Researcher: This site mixes greasy side chains, charged groups and strand backbone, and a binder must replace whatever water it strips from them. The target is a transcriptional repressor from Candidatus Glassbacteria, possibly just one domain.

Target sequence: MPTRPQKRMTSQRRIILEELLKSGMHPTADELFLTVRERIPRISLGTVYRNLRSLAEDGRVRPLSDGSRMRFDGNLREHYHIRCLNCGTLDDLPAAAVKGLNESPERWSSYRIIGYKIEFVGFCPNCINASPEVSIEEEMLSDFKRCR

Starting minibinder: QSRFRFLIPPGQMPPDSIQVQIRIYLFPSGRAAIPMVVQDARGRTAPAEVRVPRDDIDLSNFRRLAAEAVEELKRQ

This is the structural model for those sequences.
């Protein structure tokens, strides 16, 4: 009865997910497209994006906002993210790497907490000795000034 | 605010609830700065921050930060 070519779409979705998971990173659709195209030469960027959105709707990929861009995370296990202030790369940080962050947010306050997000910021290994074009202190102060 | 992204629009929050965003800055010196922003269902926000050695990031830091932010919301 179903006449849709599921094998072909499943194959594209599988390869896209494989490349996402293999990178261990959180690429944009554009960045992922470059690696996916090596395996599927005729694939378009639009097709990669549509597959990523479909995977996200199915709960198999987590979309991450990064300013005006969307990044994608194939790791559905509990973890934290760390952003490099120099290059903007968003990496995984295992929950076990940070002491004391494994408890439920509901114990942080007597108020009912219905949502939370935790993100780490620092420098990646490629940028640890980077030029001082970006300052952690300036970034942090910017976050605070916008809360008034 | 591009740096703090709240997950739930205030109009969709229960009236007695808050949501929390935390960013943990890890300095090369081995210290951490932990700015927190809390938002209530009316869209009001309050910040808090603590600075600790990175090995001291624990539940009590977050409880203290949340309490400080809540008290600031009450003053608004």
């Amino acid at each position: 009865m179903p006449t849709r070519p599921q094998k072909r779409m499943t194959s594209q979705r599988r390869i896209i997910l494989e490349e996402l998971l293999k990178s261990g990173m959180h690429p944009t659709a554009d960045e992922l497209f470059l690696t996916v195209r090596e395996r599927i030469p005729r694939i378009s960027l639009g097709t990669v994006y549509r597959n990523l959105r479909s995977l996200a709707e199915d709960g198999r990929v987590r979309p991450l906002s990064d300013g005006s861009r969307m990044r994608f995370d194939g790791n559905l296990r509990e973890h934290y993210h760390i952003r490099c202030l120099n290059c903007g790369t968003l990496d995984d940080l295992p929950a076990a790497a940070v002491k004391g962050l494994n408890e439920s947010p509901e114990r942080w306050s007597s108020y009912r907490i219905i949502g939370y997000k935790i993100e780490f910021v620092g420098f990646c290994p490629n940028c640890i000795n980077a030029s001082p074009e970006v300052s952690i202190e300036e970034e942090m102060l910017s976050d605070f000034k916008r809360c008034r | 605010q591009s740096r703090f992204r709240f997950l739930i629009p205030p109009g969709q929050m229960p009236p007695d609830s808050i949501q929390v965003q935390i960013r943990i800055y890890l300095f090369p010196s081995g210290r951490a700065a932990i700015p927190m922003v809390v938002q209530d269902a009316r869209g009001r926000t309050a910040p808090a921050e603590v600075r600790v050695p990175r090995d001291d990031i624990d539940l009590s830091n977050f409880r203290r930060l949340a309490a400080e932010a809540v008290e600031e919301l009450k003053r608004q």

Modeller: Every structure and binding effect here is computed, not measured. Each mutant alters the binder and is compared with the incumbent, the best design so far.

Researcher: Is I24→M expected to increase affinity for the target?

Modeller: No, a decrease is expected. Binder I24 pairs its backbone with target E119 and V121 and rests against F120. Methionine yields no reliable pose, perhaps because it lacks isoleucine's strand-favoring β-branch.

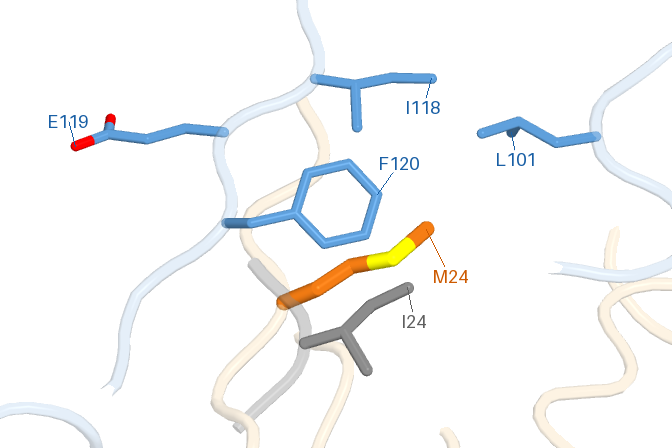
I24→M near target I118, E119 and F120, with the old side chain gray, the new one orange and target residues blue. Throughout, dashed lines are the polar contacts of just the one model drawn; a bond that most other predictions lack is treated as absent in the text.

Researcher: Does I18→V compromise recognition?

Modeller: Yes, predicted recognition suffers, and the pose becomes uncertain. Binder I18 lies against target Y111 and I113, with backbone hydrogen bonds to R112 and I114. Valine may be too short to fill that space.

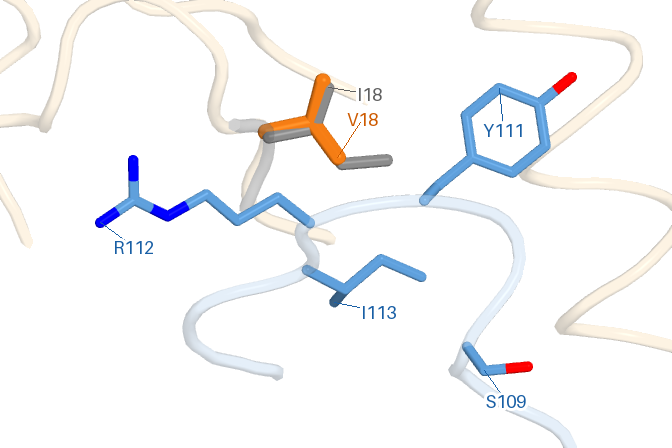
I18→V beside target Y111, R112 and I113.

Researcher: Explain what E49→R/A66→T does to binding.

Modeller: It enhances predicted binding and becomes the incumbent. Binder position 49 moves from target M140 and F144 to L141, and position 66 from target W108 to S109. Arginine may suit a helix bearing several acids better than glutamate, though this pair alone cannot assign credit.

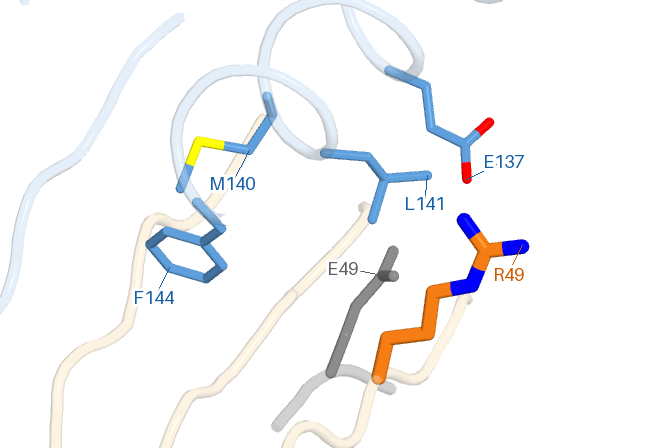
E49→R near target M140, L141 and F144.

Researcher: M13→L/F27→N: good idea or bad idea?

Modeller: Bad idea; predicted binding drops. Binder L13 still touches target I114, while position 27 keeps target I136 but loses E133. A small amide probably covers that helix less well than a ring, though either mutation could be responsible.

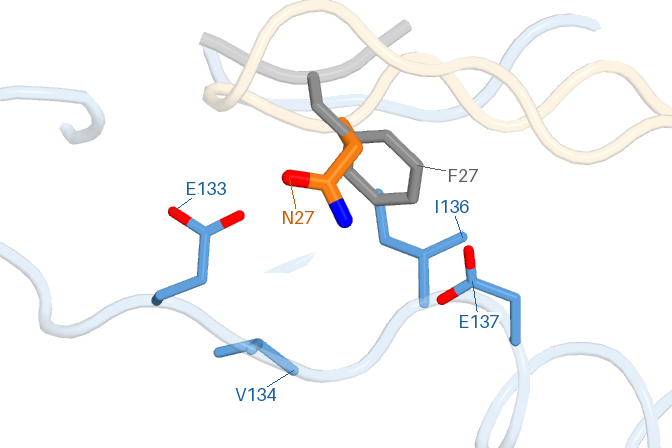
F27→N near target E133 and I136.

Researcher: Should D16→L/I18→M raise affinity?

Modeller: No, a large decrease is expected, with no dependable pose. Binder D16 only grazes target Y111 and R112, so I suspect the loss of the well-seated I18, though the two aren't separated.

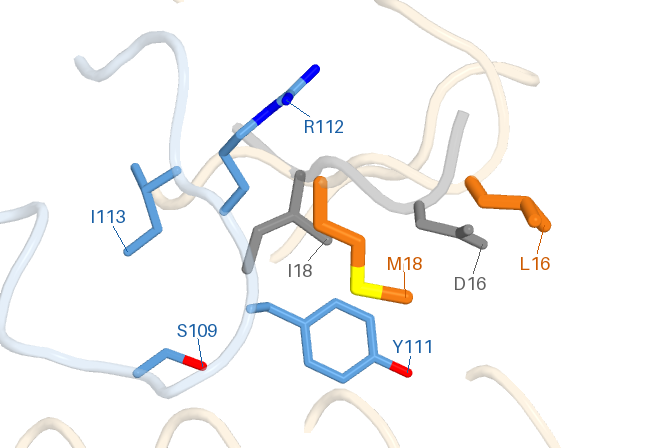
D16→L/I18→M overlaid on the incumbent's pose, near target Y111, R112 and I113.

Researcher: Does T66→V compromise recognition?

Modeller: Yes, severely in the prediction, which leaves the pose unresolved. Binder T66 sits against target S109. Valine swaps its hydroxyl for a methyl, and a branched, wholly nonpolar group may fit poorly beside that serine.

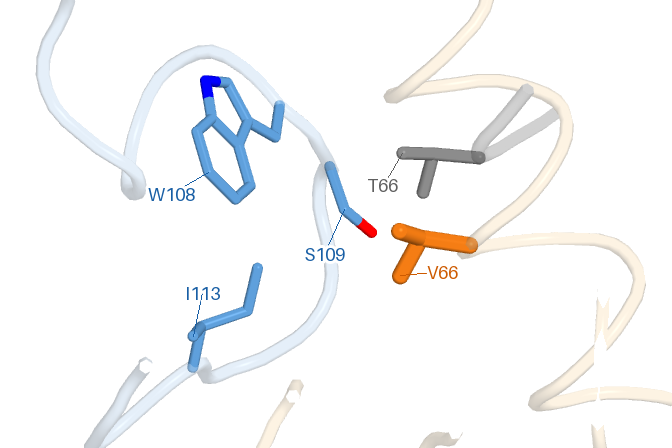
T66→V near target W108 and S109.

Researcher: What does L7→F/T45→D do to binding?

Modeller: It greatly impairs predicted binding. Binder F7 adds target G115 to leucine's contacts with Y116 and K117, while position 45 loses its faint touch on target R148. The pose shifts and binder V20 leaves target I113, so the local gain may come at a cost elsewhere.

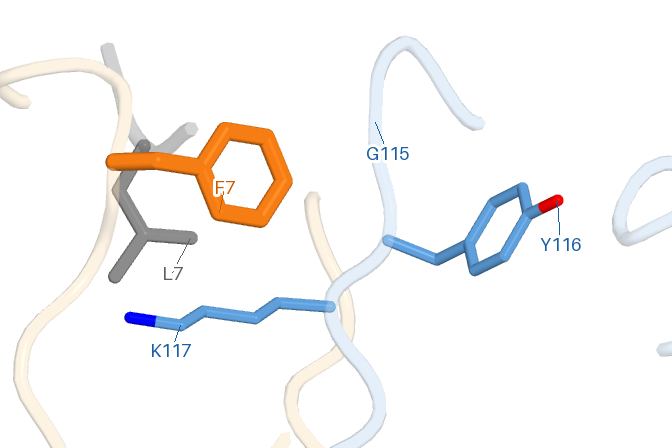
L7→F near target G115, Y116 and K117, with the old binder overlaid on the new pose.

Researcher: Is I18→Y/F27→N a good idea?

Modeller: No; modelled binding falls sharply. Binder Y18 keeps the backbone bonds and target Y111 but loses I113, and binder N27 has no lasting contact. The pose moves. The ring may fit poorly, although F27→N clouds the blame.

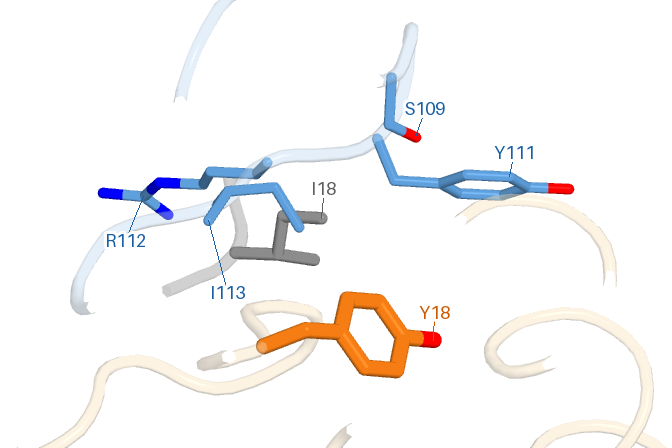
I18→Y beside target Y111, R112 and I113.

Researcher: Is Q21→N/I24→V expected to increase affinity?

Modeller: No, a decrease is expected. Binder N21 settles against target K117, which glutamine only brushed, and V24 keeps isoleucine's partners. The pose shifts and binder L7 leaves target Y116 and K117, but the local contacts don't explain why.

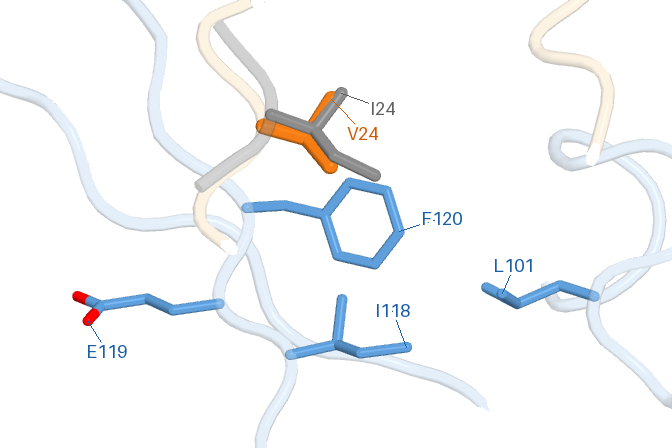
I24→V near target I118, E119 and F120.

Researcher: Does L59→T compromise recognition?

Modeller: Yes, according to the prediction. Threonine keeps leucine's contact with target E103 and adds hydrogen bonding to the G100 backbone, but the pose shifts and binder V20 leaves target W108. New hydrogen bonds may barely repay the water they displace.

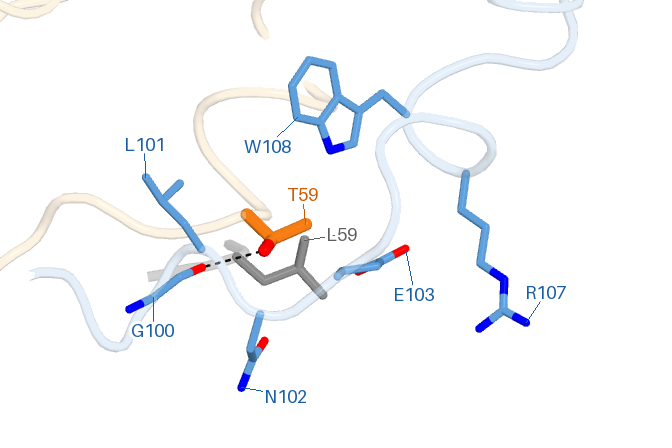
L59→T near target G100, E103 and W108.

Researcher: Explain the effect of V37→E/I57→F.

Modeller: It impairs predicted binding. Binder position 37 loses target F144, while F57 touches target V98 as isoleucine did. The pose moves, breaking binder R23's salt bridge to target D143. A carboxylate plausibly makes a poor neighbor for F144, though it isn't tested alone.

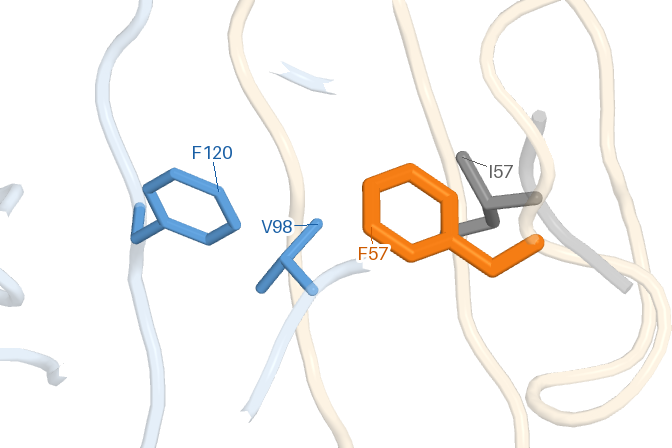
I57→F near target V98 and F120, with the old binder overlaid on the new pose.

Researcher: R51→N/F62→L: good or bad for binding?

Modeller: Bad; predicted binding drops steeply and the pose shifts. Binder position 51 gives up its salt bridge to target E137. Position 62 keeps target L101 and W108 but no longer reaches V98 or G100. Either loss could matter.

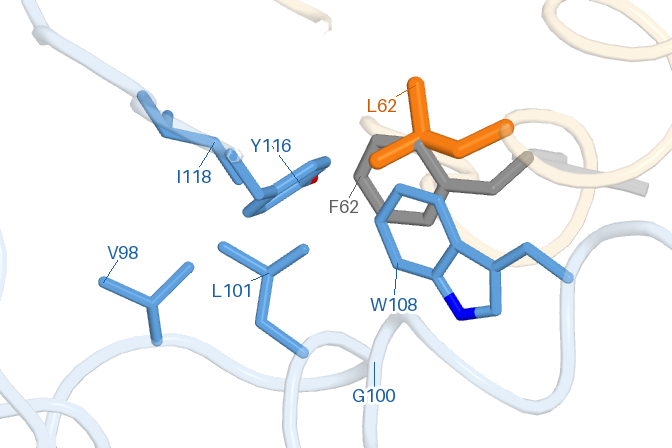
F62→L among target V98, G100, L101 and W108.

Researcher: Should P35→L increase affinity?

Modeller: Yes, an increase is expected, making this the incumbent. Proline touches target M140 and F144, whereas leucine lies against D143 and F144. Binder L26 also regains target F120. Leucine offers more nonpolar reach and restores a backbone NH, which probably suits the binder's second strand.

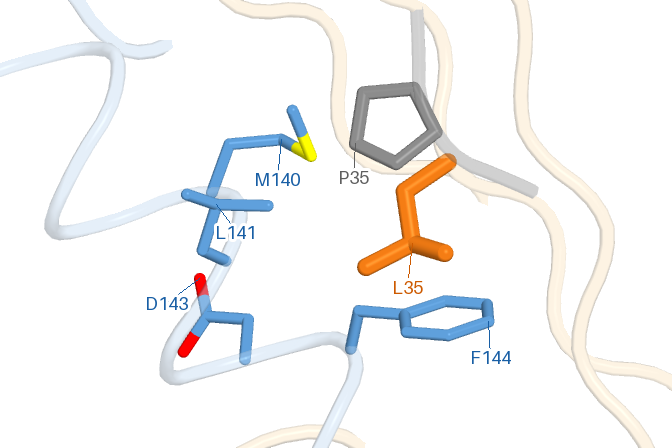
P35→L near target M140, D143 and F144.

Researcher: Does I24→V/R49→P compromise recognition?

Modeller: Yes, a large loss is predicted. Both positions keep their partners, including target F120 for binder V24 and target F144 for binder P49. Proline may strain the binder's third strand, but I24→V also appears in an earlier weakened mutant.

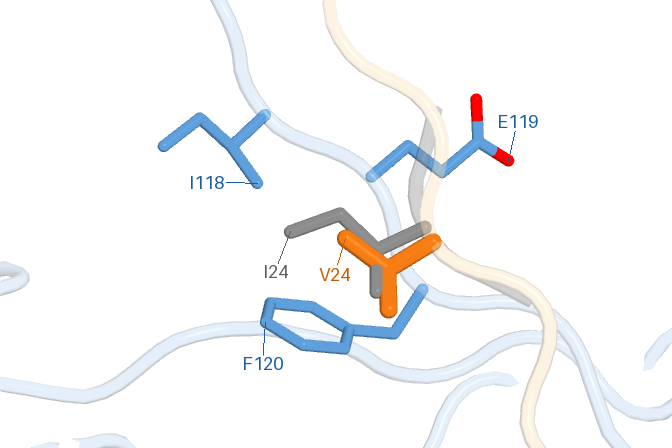
I24→V alongside target I118, E119 and F120.

Researcher: Explain what P14→R/F62→M does.

Modeller: It leaves predicted binding about unchanged, so the incumbent stays. Binder position 14 loses target I114 and puts a positive charge near R112, apparently tolerably. Binder M62 preserves phenylalanine's contacts with target L101 and W108, suggesting a ring isn't essential.

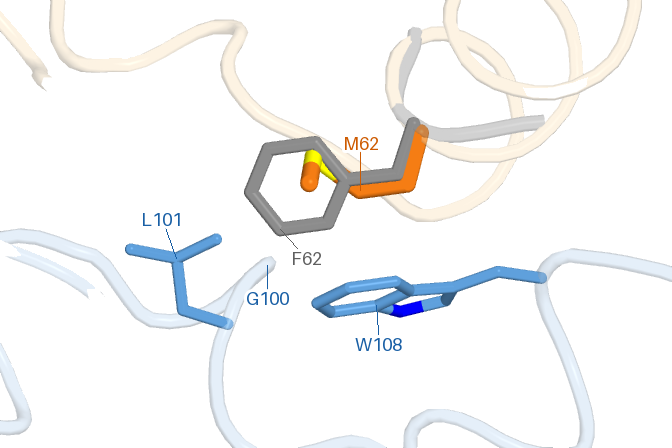
F62→M near target L101 and W108.

Researcher: Q1→S/V20→A: good idea or bad?

Modeller: Neither, really; predicted binding holds steady and neither mutation is kept. Binder S1 hydrogen-bonds to target R146, which glutamine scarcely reached. Binder A20 loses target I113 but retains backbone bonds to G115 and K117, which may matter more than its side chain.

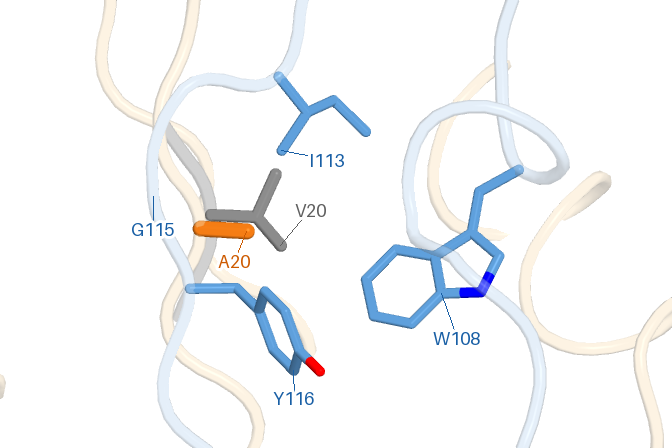
V20→A near target I113 and G115.

Researcher: Is A48→S/L59→D expected to increase affinity?

Modeller: Yes, an increase is expected, and both enter the incumbent. Binder position 48, previously out of contact, just skims target F144. Position 59 leaves target E103, stays against R107 and W108, and gains a hydrogen bond to W108. Binder I57 gains backbone bonding to target L101. Aspartate plausibly suits the nearby arginine, though its contribution isn't isolated.

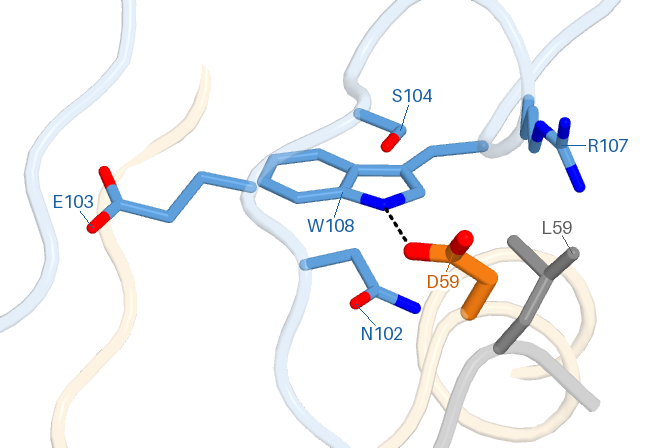
L59→D near target E103, R107 and W108.

Researcher: Does F4→M/D16→E compromise recognition?

Modeller: No, predicted recognition is essentially unaffected, and the incumbent remains. Binder position 4 loosens its contact with target C147, and position 16 stays marginal beside target Y111 and R112. Binder R3 loses its salt bridges to target E139 and D143, suggesting they contribute little.

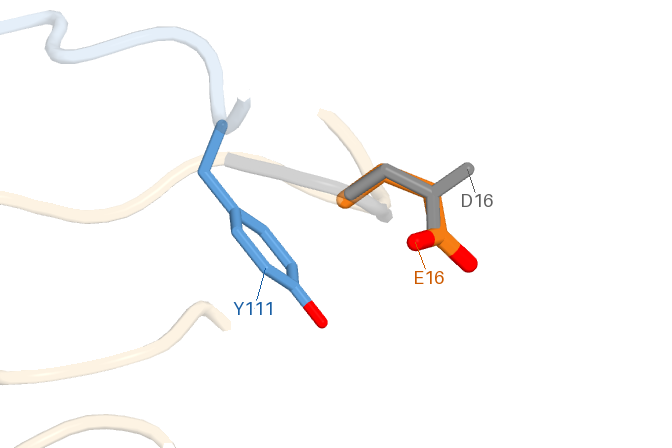
D16→E beside target Y111.

Researcher: What does T66→A do to binding?

Modeller: It leaves predicted binding about the same, so threonine stays. Alanine only brushes target W108 and S109, where threonine rested on S109. The hydroxyl therefore seems dispensable, and valine's problem was more likely nonpolar bulk. This also hints that E49→R drove the earlier paired gain.

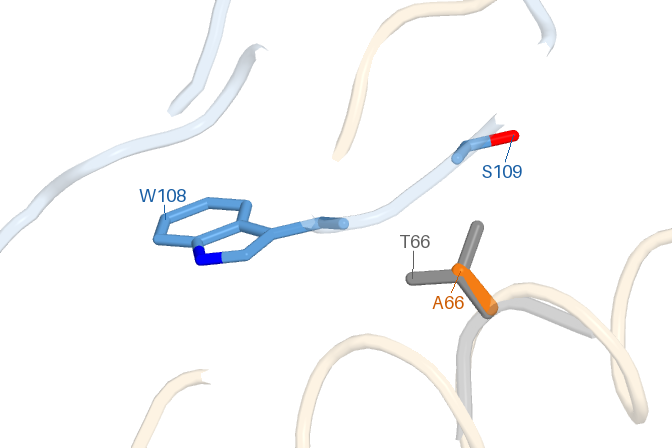
T66→A near target W108 and S109.

Researcher: Which design is best overall?

Modeller: The one carrying P35→L/A48→S/E49→R/L59→D/A66→T. It is predicted to bind far better than the start, with a confidently modelled interface.

Final sequence: QSRFRFLIPPGQMPPDSIQVQIRIYLFPSGRAAILMVVQDARGRTAPSRVRVPRDDIDDSNFRRLTAEAVEELKRQ

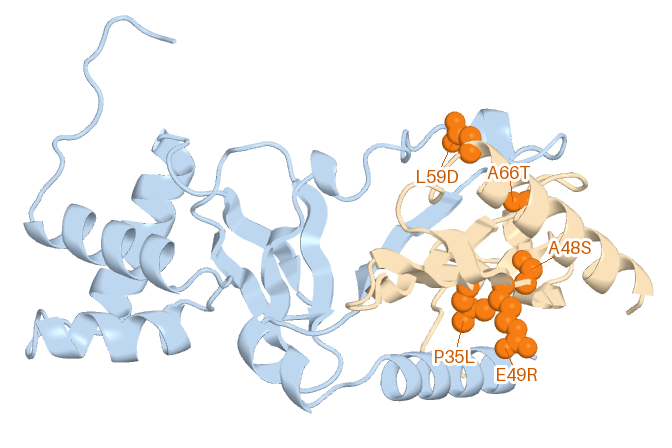
The final complex, with the target pale blue, the binder pale orange and side chains that differ from the start as orange spheres.

Researcher: So what does this target want from a binder?

Modeller: The predictions favor strand pairing flanked by nonpolar packing. Binder positions 18, 20, 22, 24 and 26 hydrogen-bond along the target backbone from R112 to V121. Isoleucine is favored at 18, against target Y111 and I113, and at 24, against I118 and F120, while position 20 can apparently be smaller.

Along the target helix containing M140 and F144, they favor leucine at binder 35, and the best design keeps Y25, F27, V37 and R49 there, with binder R23 and R51 pairing with target D143 and E137. Around target W108, they favor phenylalanine or methionine at binder 62, aspartate at 59 (tested alongside S48), and threonine or alanine at 66.

They disfavor replacing either isoleucine, valine at 66 and threonine at 59. On weaker evidence from paired mutants, they also disfavor asparagine at 27, glutamate at 37 and proline at 49. Extra contacts that come with a shifted pose bring no predicted gain here.